Researcher: The target is a RusA family crossover junction endodeoxyribonuclease from Eubacteriales: MTIHFTVPGPPFGKQRPQHTKYGHDYTPKETRAYEEFAQKCFFAAAGSSFIPLQGALRIKIFAGYPIPKSISKKRRAAMLAGTELPTKKPDWDNIGKIICDALNGVAYKDDAQISDSTMRKRYIDGPGLVEVWISNL

The starting nanobody, numbered sequentially along its chain, is: QVQLQESGGGLVQPGGSLRLSCAASGSINRNTVVGWYRQAPGKQREPVAISYSERTMNYAEPVKGRFTISRDNAQNKVYLQMNSLKPEDTAVYYCWLFNVVRLRESWGQGTQVTVSS

Modelled complex:
């Protein structure tokens, strides 16, 4: 079984937890909002009664970065063709972290179940997106 | 913070139709995902229809082929056309908006839809 969903908007990476005056960590507002939004996108594709996947899993993530507006026509064409690739934040590992954390207890019990992963970063036309595929191994 | 106001709910017979409207106080544009959720008594709020863009929509399985989401970005409005209504469609329907750049969501107050003979 393969579940595929799209998170619209620019790729976003897991932010560092913040400390409170009570001595415990908390998740920054933007990280929490993105995780909740990613969960909504997952349920829209998988259904609200989805049973978390068991066993070893594969995850594939495609992170589509918006092309900057103020660049040359030549660079824009290279980005659309895939010959110029993103070398800027957010980093691939932080993108993977926020997507995988958002899906804990939802698509699977624990991201420790992920035994195979692929990440691809590309420029795309438009505001950006993140596409996610999850399957059993 | 965008404010959302739903209208068009009410009582309808099984097999009937309703059109829900949602007016947004801010811009609905290419950075805006909009949708409709519903909550039946004693149940969790669930997605019904999500408009990711003017051309890309997703529907919950129970409503596919019966409900249609649309948006009017020029007027900052979102619609839900509900056809072939069934008693299980009875719920409070909420308009929802998420700005994918600002990472902010907004909810409407909800409008009651009751499908009953």

Modeller: All structures and binding effects here are computed rather than measured, and may be mistaken.

Researcher: The first mutant is F98S, in the binder's CDR3. The phenylalanine rests against F37 in a target helix.

Modeller: By the score it is far inferior to the starting design, which stays our reference. No reliable binding pose emerges. A small polar serine probably cannot replace the broad hydrophobic contact between two rings.

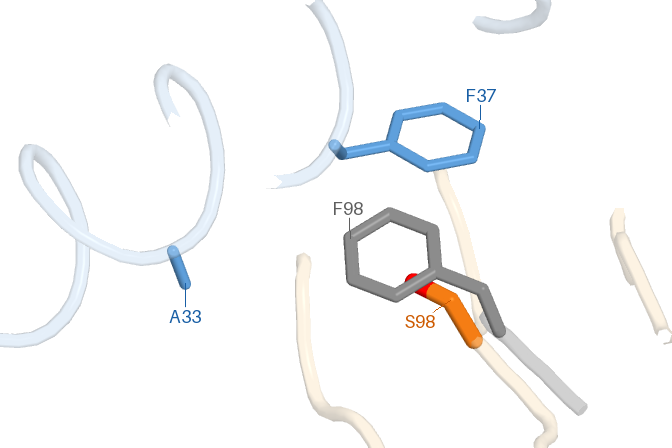
F98S beside target A33 and F37, with the old side chain gray, the new one orange and target residues blue. The close-ups each come from a single predicted structure, whose polar contacts are dashed; the text counts only contacts that most of the models share.

Researcher: What about V100S? This CDR3 valine lies against the target's P8, G9 and F37.

Modeller: That mutant is inferior. Serine only grazes those residues and P10, although binder R30 and Y52 pick up contacts with target P127 and C41. Losing the branched side chain likely leaves this patch poorly filled.

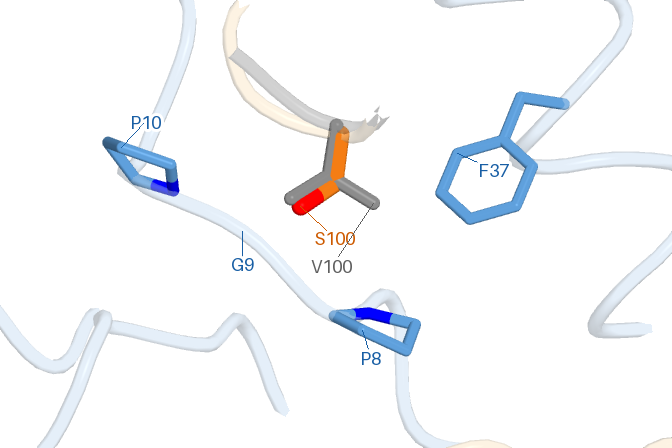
V100S with target P8, G9, P10 and F37.

Researcher: In CDR1, R30 just brushes the target's P127. How does R30M fare?

Modeller: The score is about level, so the reference stands. Methionine brushes P127 just as lightly, suggesting that neither side chain contributes much.

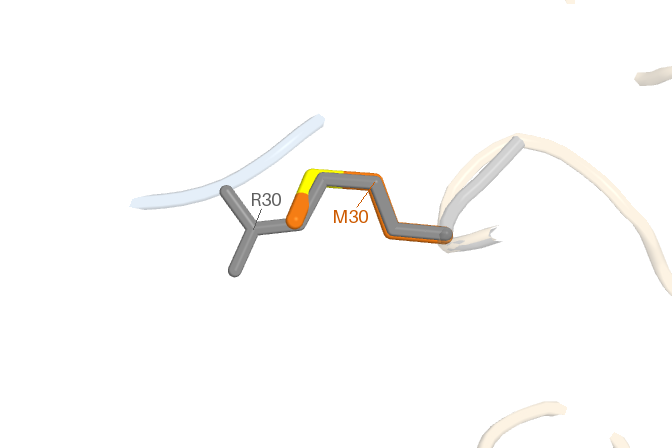
R30M, with no target residue near enough to be drawn.

Researcher: Next is V100T, replacing the same valine over target P8, G9 and F37.

Modeller: This one is superior by the score and becomes the reference. Threonine keeps all those contacts, probably because it is branched like valine, which serine is not. Elsewhere, binder R30 settles against target P127, and binder N58 hydrogen-bonds to the backbone of target A44. Binder R104 moves away from the like-charged target K29, while binder E105 loses its salt bridge to target K40. Which shift accounts for the gain is unclear.

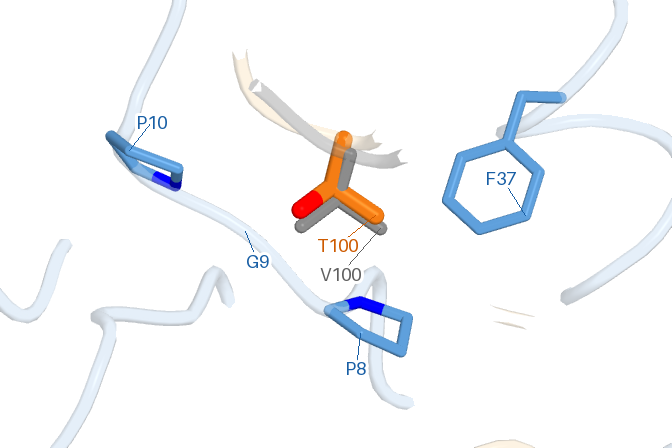
V100T with target P8, G9, P10 and F37.

Researcher: Its neighbour V101 sits on P10 in a target loop. What does V101I do?

Modeller: It gives a superior mutant, our new reference. Isoleucine sits on P10 too, and the salt bridge from binder E105 to target K40 returns. The extra carbon may cover the proline a little better.

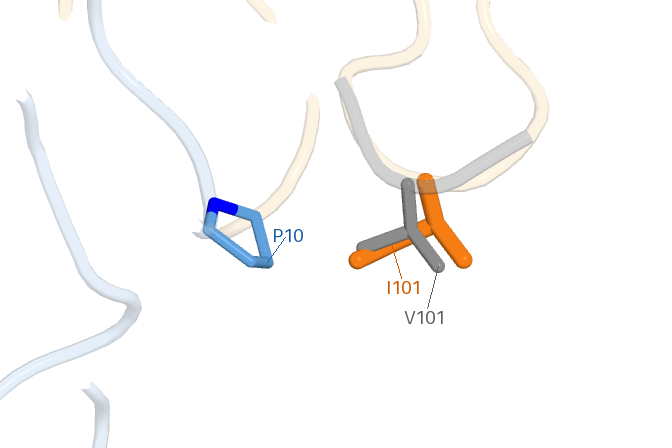
V101I with target P10.

Researcher: Now Y52M and W96L together. In CDR2, Y52 touches target P8, while W96 in CDR3 lies against target F37 and K40.

Modeller: The pair is superior by the score, and both changes are carried forward. Methionine contacts P8 and C41, whereas leucine only skims K40. Binder P47 now meets target A44, and binder T100 loses target F37. Shedding two bulky rings may let the surfaces settle differently, but neither change can be credited alone.

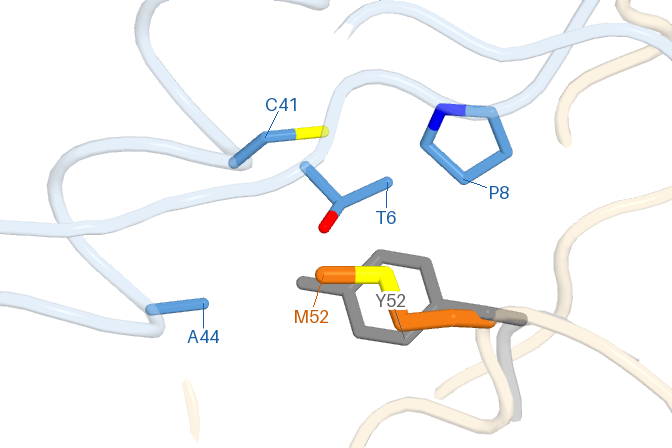
Y52M with target T6, P8, C41 and A44.

Researcher: Another pair is V33L and F98W. V33 in CDR1 touches target P8 and F37, and F98 also rests on F37.

Modeller: The score puts this far below the reference, a much inferior mutant with no dependable pose. Both side chains grow beside the same target ring, so crowding is plausible, though either change could be responsible.

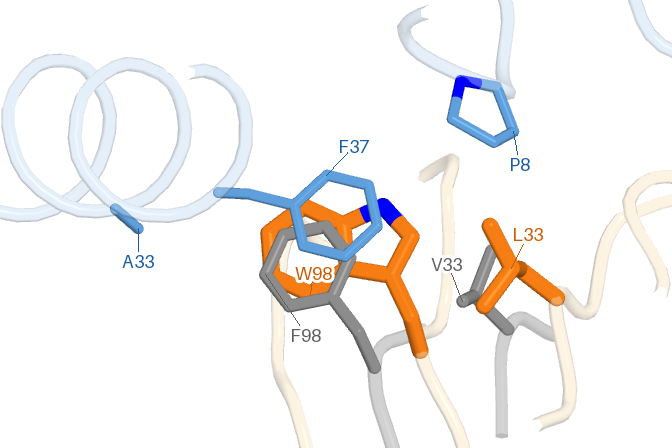
V33L and F98W with target P8, A33 and F37.

Researcher: Suppose I101, on target P10, goes back to valine with I101V?

Modeller: The result is essentially a tie, and isoleucine stays. Valine still covers P10. Isoleucine's earlier advantage does not show in this background, so either branched residue seems adequate.

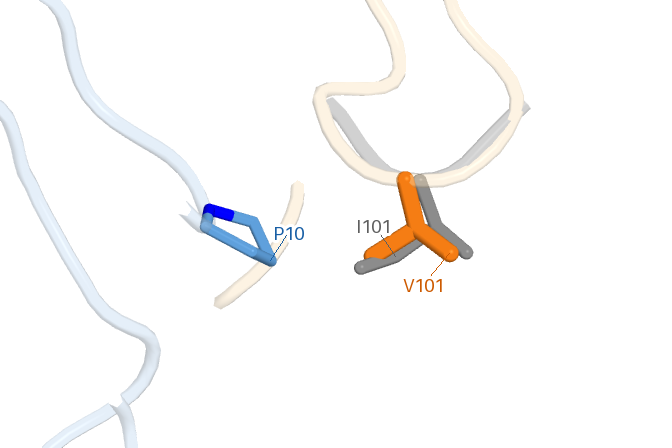
I101V with target P10.

Researcher: And V33Y alone, where the valine meets target P8 and F37?

Modeller: It is inferior by a wide margin, and the complex cannot be modelled with confidence. The space by P8 and F37 probably fits a compact side chain and cannot take a tyrosine ring.

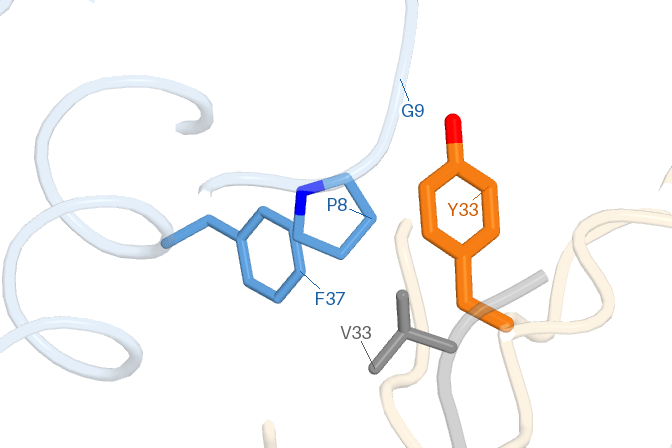
V33Y with target P8, G9 and F37.

Researcher: Take R30K with T100S. The arginine now leans on target P127, and the threonine on target P8 and G9.

Modeller: Together they are far inferior by the score. Lysine keeps the P127 contact, but serine hardly reaches P8, G9 or P10. I suspect the missing methyl group, since serine also did poorly here before, though this pair does not isolate it.

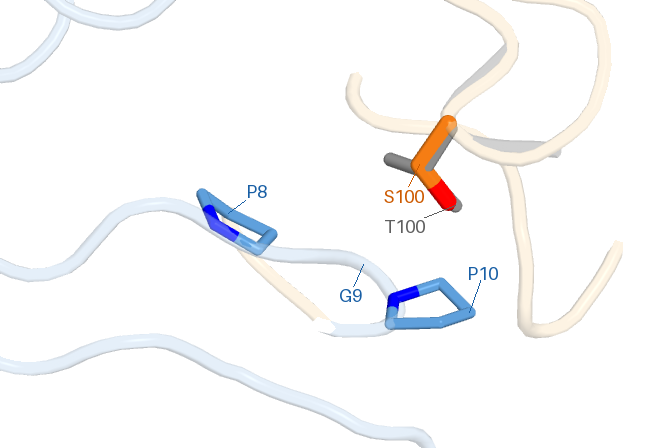
T100S with target P8, G9 and P10.

Researcher: M52 lies against target P8 and C41. What happens with M52F?

Modeller: The mutant comes out inferior. Phenylalanine keeps P8 but loses C41, and binder P47 parts from target A44. A rigid ring may fit less well here than a flexible chain.

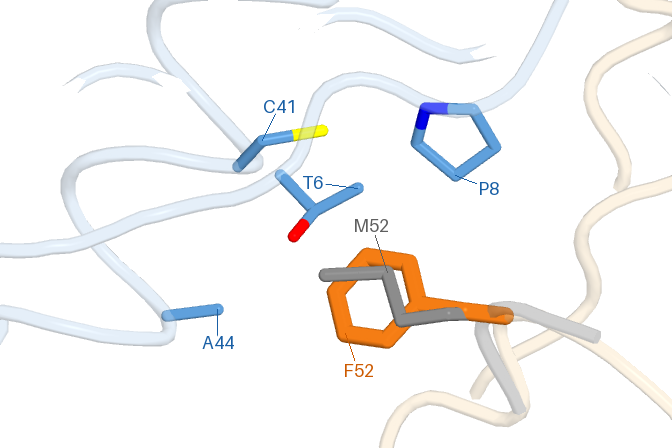
M52F with target T6, P8, C41 and A44.

Researcher: In CDR3, L103 nestles among target F12, E30 and Y34. How about L103F?

Modeller: By the score, that is greatly inferior. Phenylalanine touches the same residues, and binder R104 and E105 even move away from the like charges of target K29 and E36. The contacts do not explain the drop, though the ring may be too bulky for the site.

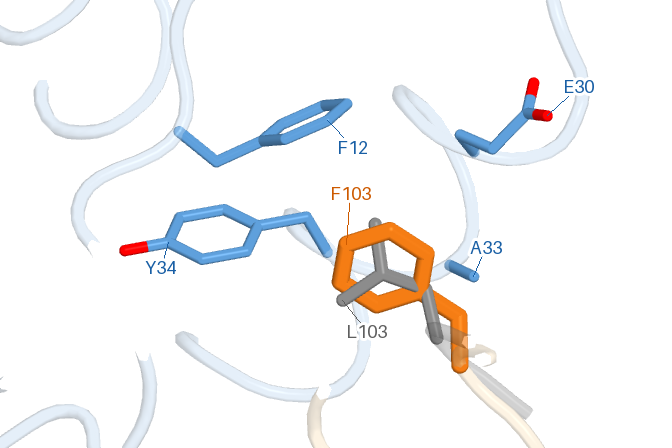
L103F with target F12, E30, A33 and Y34.

Researcher: Then N58A, in CDR2, where the asparagine touches target A44.

Modeller: It scores much the same, so N58 is retained. Alanine makes no consistent contact, but binder I50, Y37 and E46 engage target A44, K40 and S48 respectively, the last through a hydrogen bond. Binder R104 also leaves target K29. These shifts may offset the lost contact.

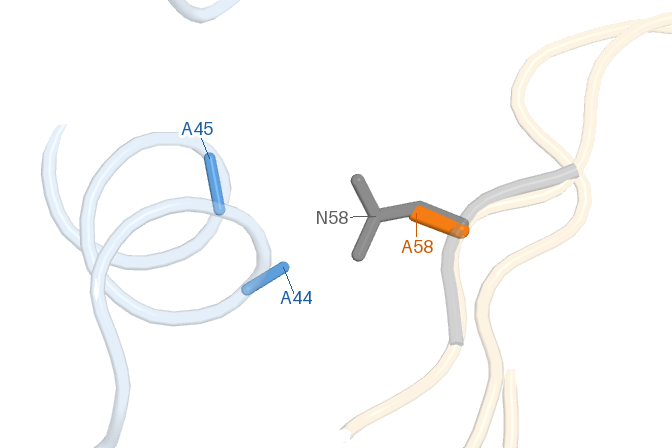
N58A with target A44 and A45.

Researcher: What of R30Y with L103M? The arginine contacts target P127, and the leucine target F12, E30 and Y34.

Modeller: This mutant is much inferior to the reference. Both new residues keep the old partners, so the contacts offer no explanation. Position 30 accepted methionine earlier, which points tentatively to a need for leucine's shape at 103.

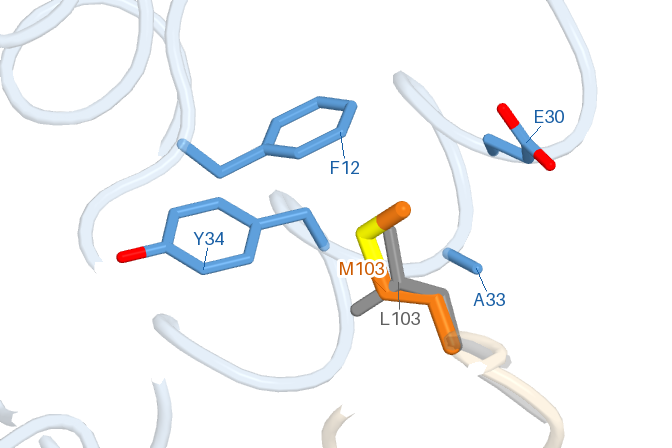
L103M with target F12, E30, A33 and Y34.

Researcher: Consider L103I with E105P. The leucine sits among target F12, E30 and Y34. The glutamate forms a salt bridge with target K40 but lies near the like-charged E36.

Modeller: The score is far inferior, and no trustworthy pose is found. Proline removes the charge and restricts the backbone, while isoleucine branches closer to the backbone than leucine does. Either could disturb CDR3.

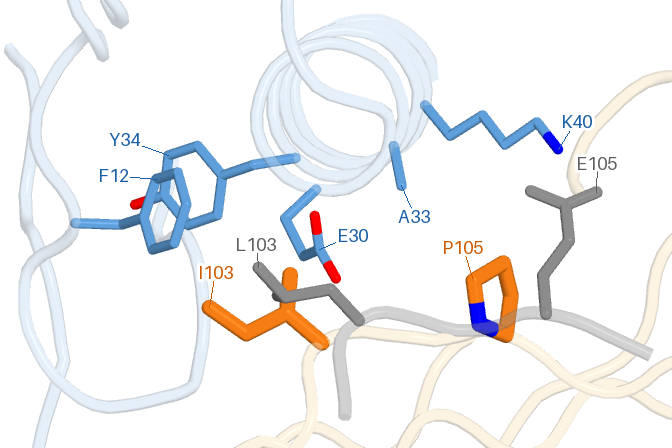
L103I and E105P with target F12, E30, A33, Y34 and K40.

Researcher: R30E reverses the charge of the residue against target P127. Does that matter?

Modeller: The score hardly moves, and arginine remains. Glutamate rests on P127 as well, so this contact seems indifferent to charge.

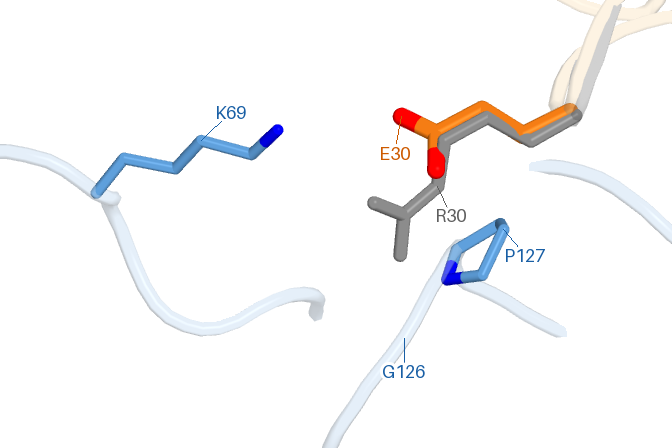
R30E with target K69, G126 and P127.

Researcher: And M52L, replacing the methionine on target P8 and C41?

Modeller: It is on a par with the reference, which is kept. Leucine holds P8 without reaching C41. That makes C41 look dispensable, and suggests that phenylalanine's difficulty was its size or shape.

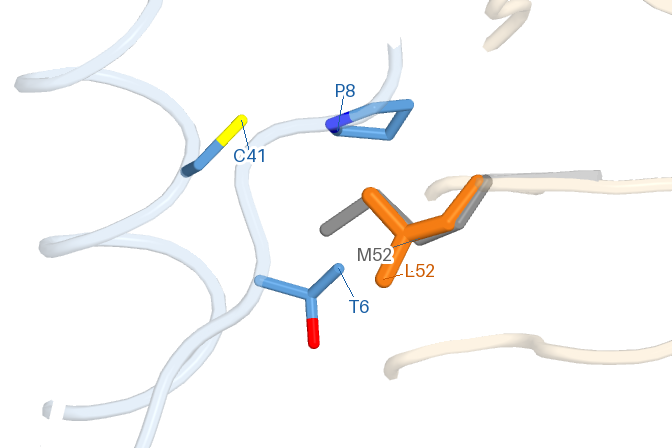
M52L with target T6, P8 and C41.

Researcher: Which design is best overall?

Modeller: The one carrying Y52M, W96L, V100T and V101I. It is far superior to the start by the score, and its interface is predicted with confidence. Its sequence is: QVQLQESGGGLVQPGGSLRLSCAASGSINRNTVVGWYRQAPGKQREPVAISMSERTMNYAEPVKGRFTISRDNAQNKVYLQMNSLKPEDTAVYYCLLFNTIRLRESWGQGTQVTVSS

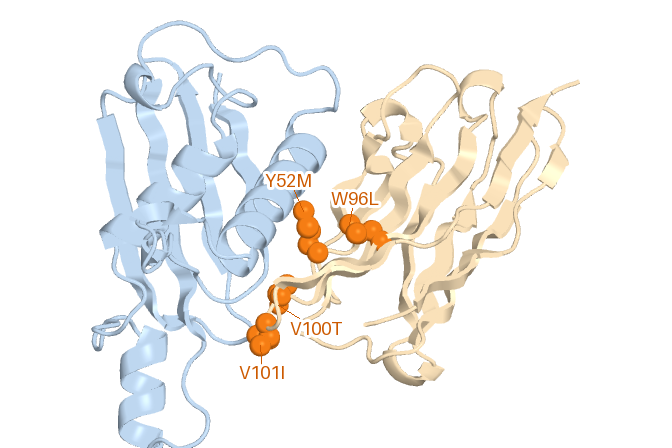
The final complex, with the target pale blue, the binder pale orange and side chains that differ from the start as orange spheres.

Researcher: So what does this target want from a binder?

Modeller: The predictions favor closely fitted, mostly hydrophobic side chains over the target's P8 to F12 stretch and the helical face bearing Y34 and F37. On the binder, that means phenylalanine at 98 against target F37, a compact valine at 33 by target P8 and F37, and leucine at 103 among target F12, E30 and Y34. Position 100 does best with threonine over target P8 and G9, and 101 takes isoleucine or valine on target P10. Methionine or leucine suits 52, alongside leucine at 96.

Binder positions 30 and 58 look tolerant. The salt bridge from binder E105 to target K40 is present in the best design, but its worth is not isolated. The predictions argue against serine at 98 or 100 and against aromatic rings at 33, 52 or 103. Even methionine or isoleucine at 103 deserves caution, although each appears only alongside another change.